Biochemist: The target is a bacterial CheW-like domain-containing protein, with this sequence: MAVHEPEARQSYLVFACGSSWYAVPADSAAEVVTFPELTRVPGAPAHLLGVFAHRGEVIPVVDMGLLVGGASQSSRRAVLVRLPRGTLALTATTVAGVSPVTGALEPLGSAGVQVHLRGPAKSGPRDVAVIDPEGLFDHLSQGA

The starting binder is a nanobody, numbered sequentially along its chain: EVQLVESGGGLVQAGGSLRLSCVASGITISDRILAWYRQPPGNERDWVATIDDSRKLYADSVKGRFTVSRDNAKNTLYLQMNSLEPEDTATYYCWDYDRDIWGQGTLVTVSS

Modelled complex:
């Protein structure tokens, strides 16, 4: 059952990857960077573009388009999602900024990455998929 | 009817400062997500800074040098740009997230 109760005015960093909009909790995603040329990880899934060094961390870059089964993104901009277990970089073609999000925060699917994307939700007039960062990190750590 | 008009751009030497203004009409800027973007010559628009009713967020490349603010009485968004570098050369745009409306831009050129 839904045990998570969102706070009335939680803040999210809202960004787009191609034509799809995402929201990640602002407390986890306060930094937007331009990543350099990446080091490939042999054997990694296609959506793991590579890694780069940033302030003493090795950060994997995830192509959000490929992750959700769409087209690859050409942007070198990423939202850094910082978790106690590590930092992920999620590709972004457009960055809106920080917004409250309203709506249901139910998994958008029953398998794969869709378990960790929540909705239906809105940021202002836009439909957004709300990222569960801990769930996404677990998904990527399992090699999926 | 809804318009955003940027001003304050110009030629400035490296290390200098400029303040950009974005005057809104047809909307009230309070309690809205407003952002500054910039488009360097030959490149795509790139996010610079965002302000909402309680937070300011900055791209890594400008953090500590640029400050976004708004004056609700004048219906104006500002970008204070300090310690300017040649890499800051771009056309600067303000953007209203909810209406997806852009201004026409103001050119900033930072000479070495």
């Amino acid at each position: 059952m839904a045990v998570h109760e969102p706070e009335a005015r939680q803040s999210y960093l809202v960004f787009a990857c191609g034509s799809s909009w995402y929201a990640v909790p602002a407390d986890s995603a306060a930094e937007v960077v331009t990543f350099p040329e990446l080091t490939r990880v042999p054997g990694a899934p296609a959506h793991l573009l590579g890694v780069f060094a940033h302030r003493g961390e090795v950060i994997p870059v995830v192509d959000m388009g490929l992750l959700v089964g769409g087209a690859s993104q050409s942007s070198r901009r990423a939202v850094l999602v910082r978790l106690p277990r590590g930092t992920l970089a999620l590709t972004a073609t457009t960055v809106a900024g920080v917004s409250p999000v309203t709506g249901a925060l139910e998994p958008l699917g029953s398998a794969g990455v869709q378990v960790h994307l929540r909705g239906p939700a809105k940021s202002g007039p836009r439909d957004v998929a709300v990222i569960d960062p801990e769930g996404l990190f677990d998904h990527l750590s399992q090699g999926a | 009817e809804v318009q955003l008009v940027e001003s304050g751009g110009g030629l400035v030497q490296a290390g200098g400062s400029l303040r950009l203004s974005c005057v809104a009409s047809g909307i009230t800027i309070s309690d809205r997500i407003l952002a500054w973007y910039r488009q360097p010559p030959g490149n795509e628009r790139d996010w610079v800074a965002t302000i909402d009713d309680s937070r300011k967020l900055y791209a890594d490349s400008v953090k500590g040098r640029f400050t976004v603010s708004r004056d609700n009485a004048k219906n104006t968004l500002y970008l204070q740009m300090n310690s300017l570098e040649p890499e800051d050369t771009a056309t600067y745009y303000c953007w209203d997230y909810d209406r997806d409306i852009w201004g026409q831009g103001t050119l900033v050129t930072v000479s070495s």

Where do they meet?

Structural biologist: Mainly along the target strand from T94 to S99, flanked by target V32, R77, W21 and the loop from S123 to R126. The binder uses all three CDRs and several framework residues. Every structure and binding verdict here comes from computation, not measurement.

Biochemist: What does the binder replacement L57I do?

Structural biologist: L57, in CDR2, only grazes target L13 and V98. The mutant is predicted to bind much more weakly, with no reliable pose. Such light contacts explain little, though leucine's particular shape may matter.

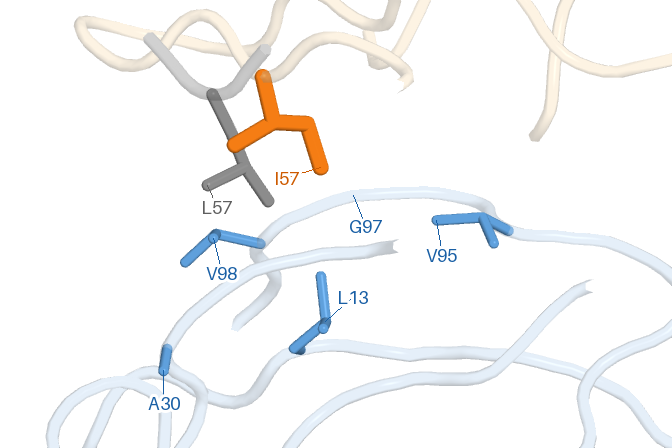
L57I near target L13, V95 and V98, with the old side chain gray, the new one orange and target residues blue. In every panel, a dashed line is a polar contact in that particular model; the text counts only contacts that most of the models share.

Biochemist: And D53N, also in CDR2?

Structural biologist: D53 has no persistent target contact. Predicted affinity is higher, so this mutant becomes the reference. N53 stays clear of the target too, but binder I33 shifts from target V98 to A96, and binder S54 now meets V98. Removing the charge may let the loop settle differently.

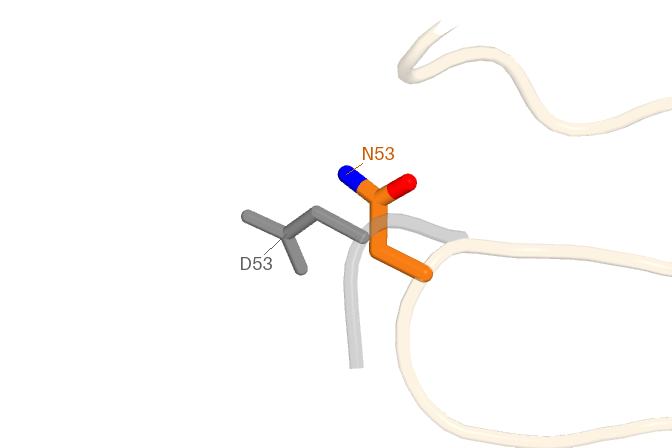
D53N, with no target residue near enough to draw.

Biochemist: What about R55F?

Structural biologist: In CDR2, R55 hydrogen-bonds to the backbone of target A26 and A29 and rests against A26 and V98. The calculation strongly disfavors the mutant and finds no convincing pose. A rigid ring without hydrogen-bonding groups probably suits this exposed backbone poorly.

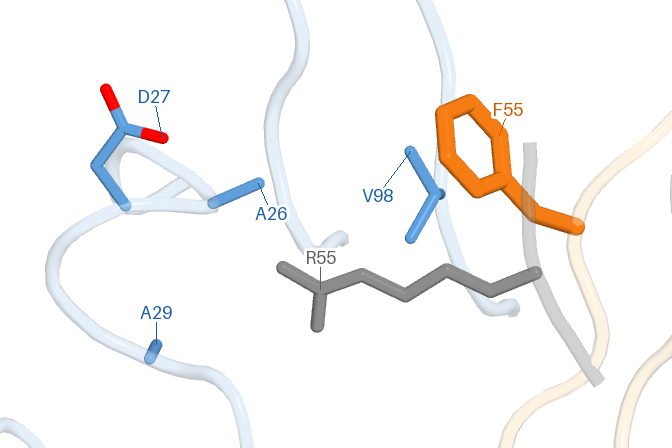
R55F beside target A26, A29 and V98.

Biochemist: How does D52S fare?

Structural biologist: D52, in CDR2, touches target V98 and hydrogen-bonds to its backbone. The mutant is predicted to bind more tightly and is the new reference. Serine keeps both interactions, although binder S54 leaves V98 and binder R55 loses its bond to target A29. A small, neutral hydroxyl may be easier to bury against the strand than a carboxylate.

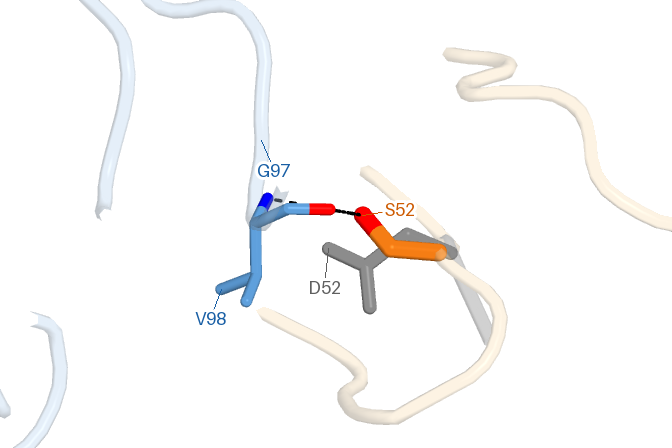
D52S next to target G97 and V98.

Biochemist: What happens with I33N in CDR1?

Structural biologist: I33 lies against target A96, G97 and S99. Predicted affinity is lower. Asparagine only skims that stretch, and binder T50 loses its contacts with A96. Salt bridges appear from binder K63 to target E31 and binder D100 to target R126, but apparently cannot make up for the lost nonpolar cover.

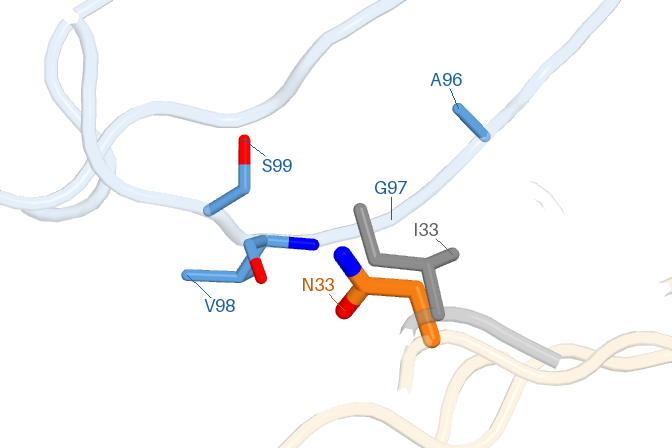
I33N over target A96, G97, V98 and S99.

Biochemist: And Y97D in CDR3?

Structural biologist: Y97 nestles among target V14, W21, A96, S123 and R126. It hydrogen-bonds to S123, including its backbone, while its own backbone bonds to R126. Binding is predicted to be far weaker, and no dependable pose emerges. Aspartate presumably leaves that space unfilled and brings charge to a largely nonpolar patch.

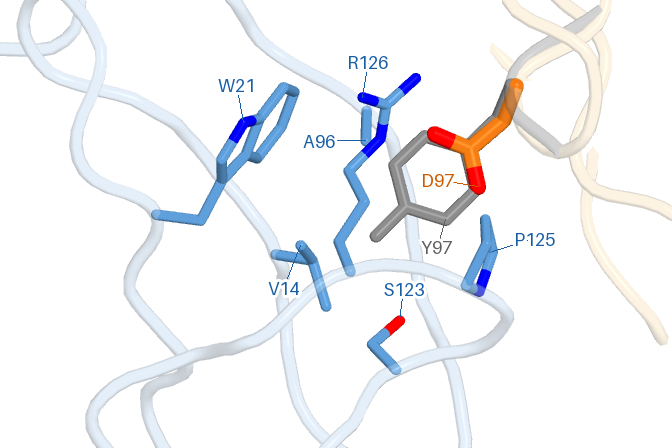
Y97D laid onto the reference pose, among target V14, W21, S123 and R126.

Biochemist: What about its neighbor, with D98F?

Structural biologist: Binder D98 leans on target P125. This replacement is heavily disfavored by the calculation, which cannot place the binder with confidence. A ring might seem a natural partner for proline, but the position may need a small or polar residue.

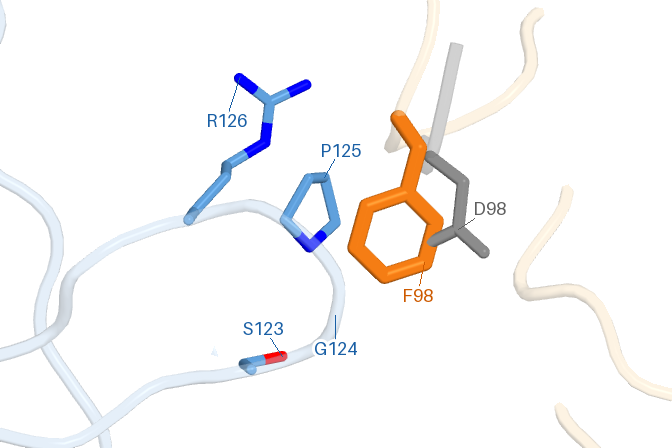
D98F laid onto the reference pose, beside target S123 to R126.

Biochemist: Back in CDR2, what does S54E do?

Structural biologist: S54 has no lasting target contact in the reference. The calculation favors the mutant, which takes over as the reference. Glutamate hydrogen-bonds to target S11 and lies against V98, so its longer reach is the likely benefit.

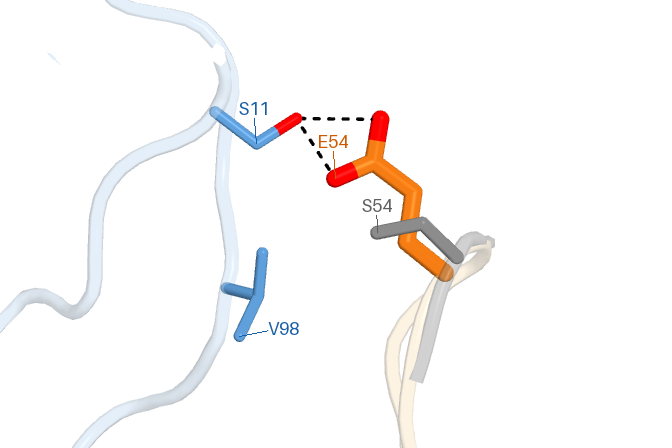
S54E with target S11 and V98.

Biochemist: How about D98L?

Structural biologist: Binder D98 still rests on target P125. Predicted affinity is much lower, with no trustworthy pose. Both hydrophobic replacements fare poorly, suggesting that aspartate's polarity or its effect on CDR3 shape matters more than that contact.

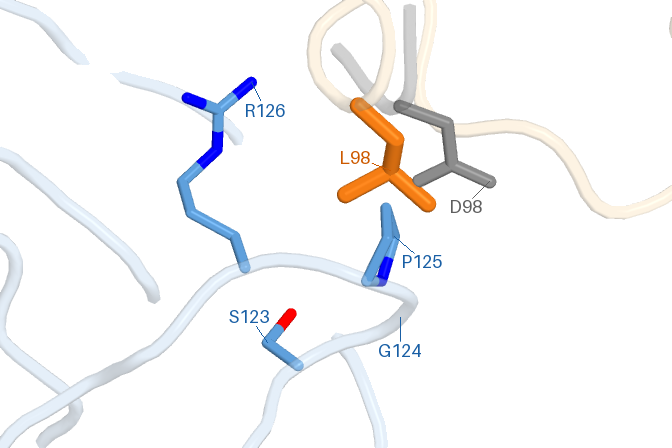
D98L laid onto the reference pose, near target G124, P125 and R126.

Biochemist: And L57W?

Structural biologist: L57 now brushes target L13 and G97. The mutant is predicted to bind far more weakly. Tryptophan does contact target L13, V32 and V95, but the hydrogen bonds of binder Y37 and T50 slip from target V95 and A96 to T94 and V95, respectively. Binder R55 also leaves target V98. The bulky ring seems to push the binder out of register along the strand.

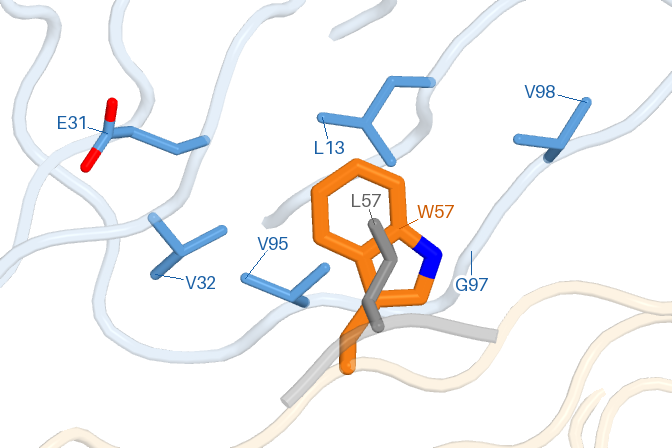
L57W among target L13, V32, V95 and G97.

Biochemist: What if T50S, L57I and W95V come together?

Structural biologist: In CDR2, T50 touches target A96 and hydrogen-bonds to its backbone, while L57 grazes L13 and G97. Binder W95, in CDR3, also sits on target A96. The calculation strongly disfavors the combination and gives no reliable pose. Smaller side chains may uncover A96, but L57I was already heavily disfavored alone, so the other replacements cannot be judged.

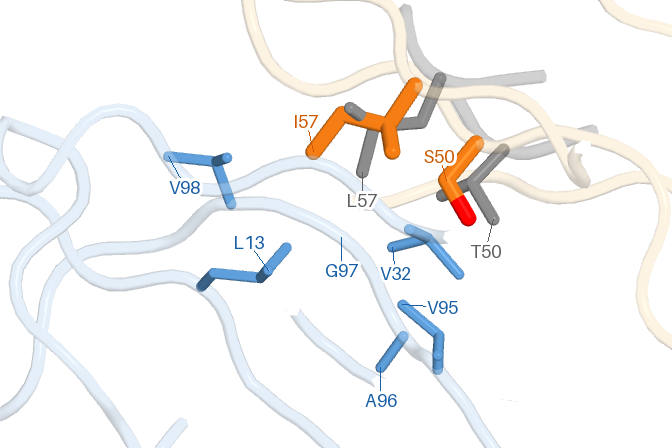
L57I and T50S near target L13, V95, A96 and G97.

Biochemist: What does Y97M give?

Structural biologist: Binder Y97 retains its place between target V14, W21, A96, S123 and R126, with its hydrogen bonds intact. Predicted affinity falls steeply, and the pose is uncertain. Taken with the aspartate result, this suggests that hydrophobicity alone is insufficient and that the flat ring, its hydroxyl or both are needed.

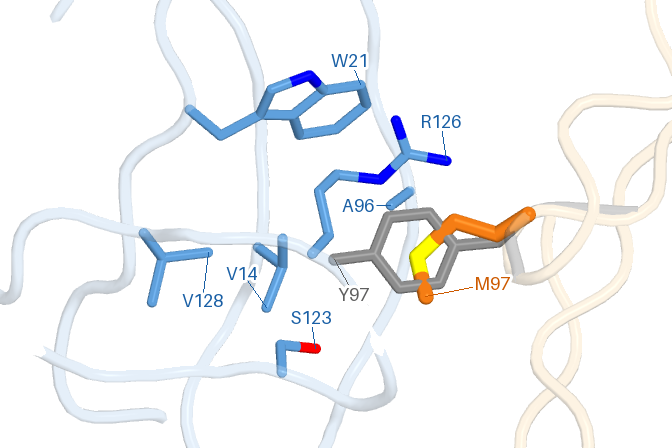
Y97M laid onto the reference pose, among target V14, W21, S123 and R126.

Biochemist: And I33W?

Structural biologist: Binder I33 covers target A96, G97 and S99. Much weaker binding is predicted, without a settled pose. Tryptophan is probably too large and asparagine too polar, which points toward a medium aliphatic side chain.

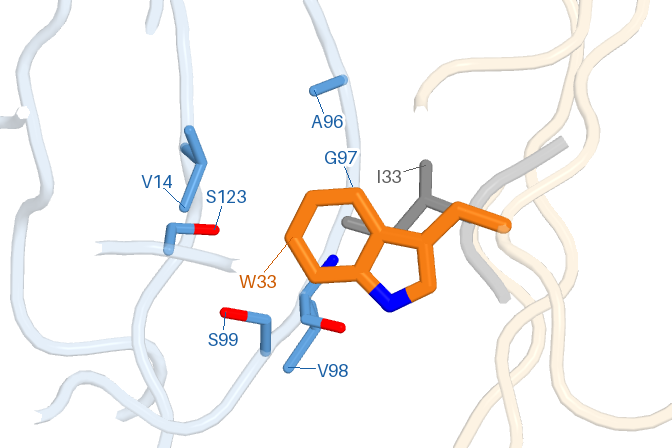
I33W near target A96, G97, S99 and S123.

Biochemist: How does Y58T compare?

Structural biologist: Y58, in CDR2, makes only glancing contact with target V32. Predicted affinity is about the same, and the reference stays. Threonine has no consistent target contact, so the ring seems to contribute little.

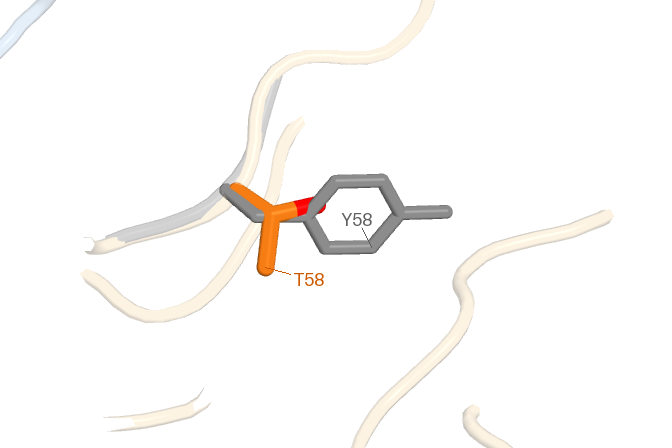
Y58T, with no target residue close enough to show.

Biochemist: What about S52T?

Structural biologist: Binder S52 hydrogen-bonds to the backbone of target V98. The mutant is strongly disfavored by the calculation and has no credible pose. Threonine keeps the hydroxyl, but branches close to the backbone, unlike serine or aspartate. Its extra methyl may crowd the strand.

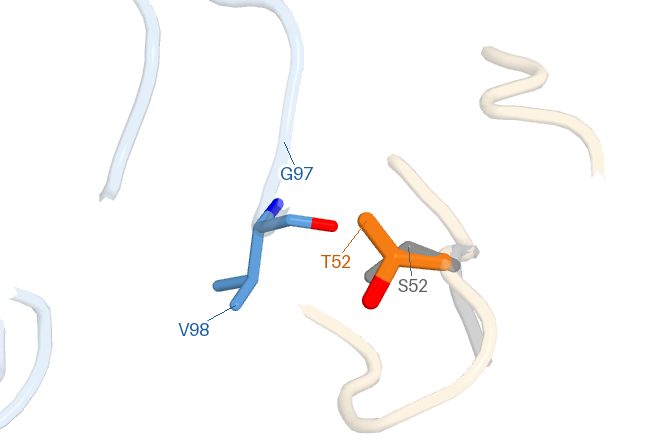
S52T laid onto the reference pose, beside target G97 and V98.

Biochemist: And L57R?

Structural biologist: Binder L57 lightly touches target L13 and G97. Predicted affinity is far lower, with no well-defined pose. Isoleucine, tryptophan and arginine all fare badly, so this nonpolar corner may tolerate little change in shape, size or charge.

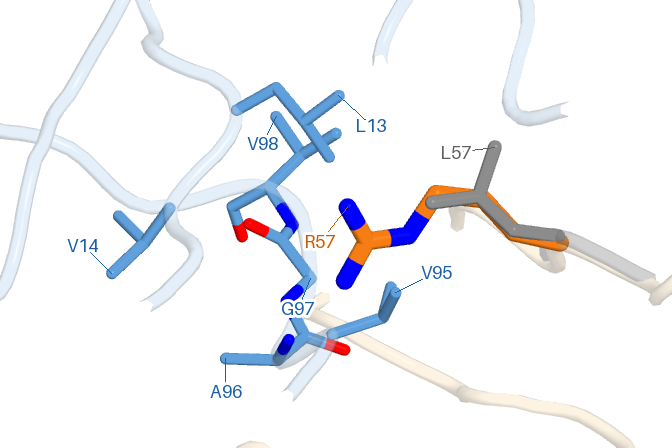
L57R laid onto the reference pose, near target L13, V95 and G97.

Biochemist: What does R55N do?

Structural biologist: In this reference, binder R55 simply lies against target V98. Predicted binding is essentially unchanged, so the reference stands. Asparagine keeps that contact. Positive charge therefore looks dispensable here, and the contrast with phenylalanine, tried on an earlier reference, may reflect a preference for polarity.

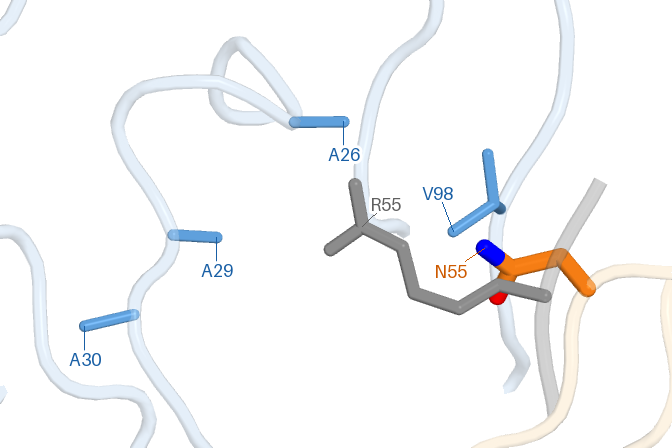
R55N near target A26, A29 and V98.

Biochemist: And R32D, I33L and E54S together?

Structural biologist: In CDR1, R32 has no stable target contact, and I33 covers target A96, G97 and S99. E54 bonds to target S11 and touches V98. This mutant is predicted to bind more tightly and becomes the reference.

Binder D32 remains away from the target, L33 covers A96 and G97, and the restored S54 just grazes V98. Binder T50 gains contact with target G97. Target P125 now meets binder Y97 instead of D98, while Y97 loses its backbone bond to target R126. Subtle repacking may explain the gain, but no single replacement can be credited.

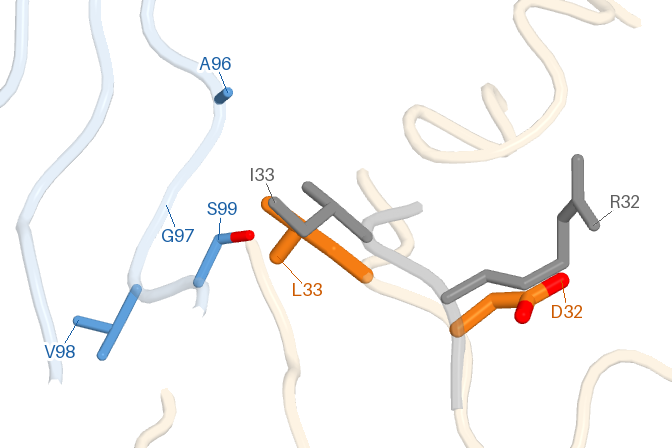
I33L and R32D, with target A96, G97, V98 and S99.

Biochemist: Which design comes out best overall?

Structural biologist: That one, which carries R32D, I33L, D52S and D53N relative to the start. Its predicted affinity is far higher, and its interface is modelled with confidence. Its sequence is: EVQLVESGGGLVQAGGSLRLSCVASGITISDDLLAWYRQPPGNERDWVATISNSRKLYADSVKGRFTVSRDNAKNTLYLQMNSLEPEDTATYYCWDYDRDIWGQGTLVTVSS

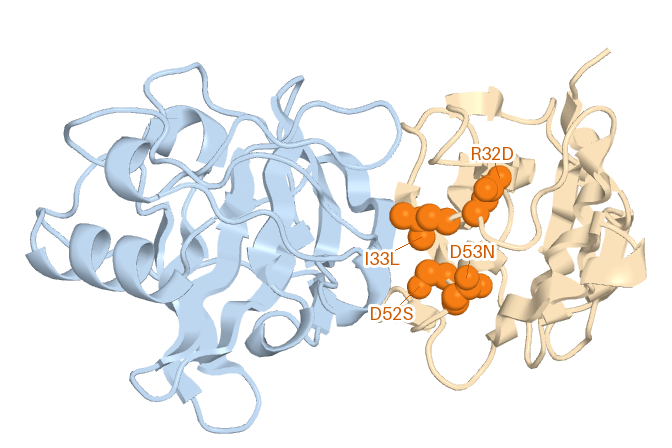
The whole final complex, with the target pale blue, the binder pale orange and side chains that differ from the start as orange spheres.

Biochemist: So what does this target want from a binder?

Structural biologist: The predictions favor hydrogen bonds to the target strand's backbone, kept in register: binder Y37 to V95, T50 to A96 and S52 to V98. Nonpolar cover surrounds them, with binder W47 on target V32 and V95, binder W95 on target W21, T94 and A96, and a medium aliphatic residue at binder position 33 over A96 and G97. Binder Y97 supplies a ring beside target W21 and hydrogen bonds to S123. Salt bridges join binder D46 to target R77 and binder D100 to target R126, though neither is tested by replacement.

Elsewhere on the binder, the calculation prefers serine at 52, asparagine over aspartate at 53, a polar residue at 55, leucine at 57 and aspartate at 98. Position 58 accepts threonine, and glutamate at 54 helps in one setting but is absent from the best design. The changes to avoid, by these predictions, are giving up Y97 or L57, branching at 52, a polar or very bulky residue at 33, and large hydrophobic side chains at 55 or 98.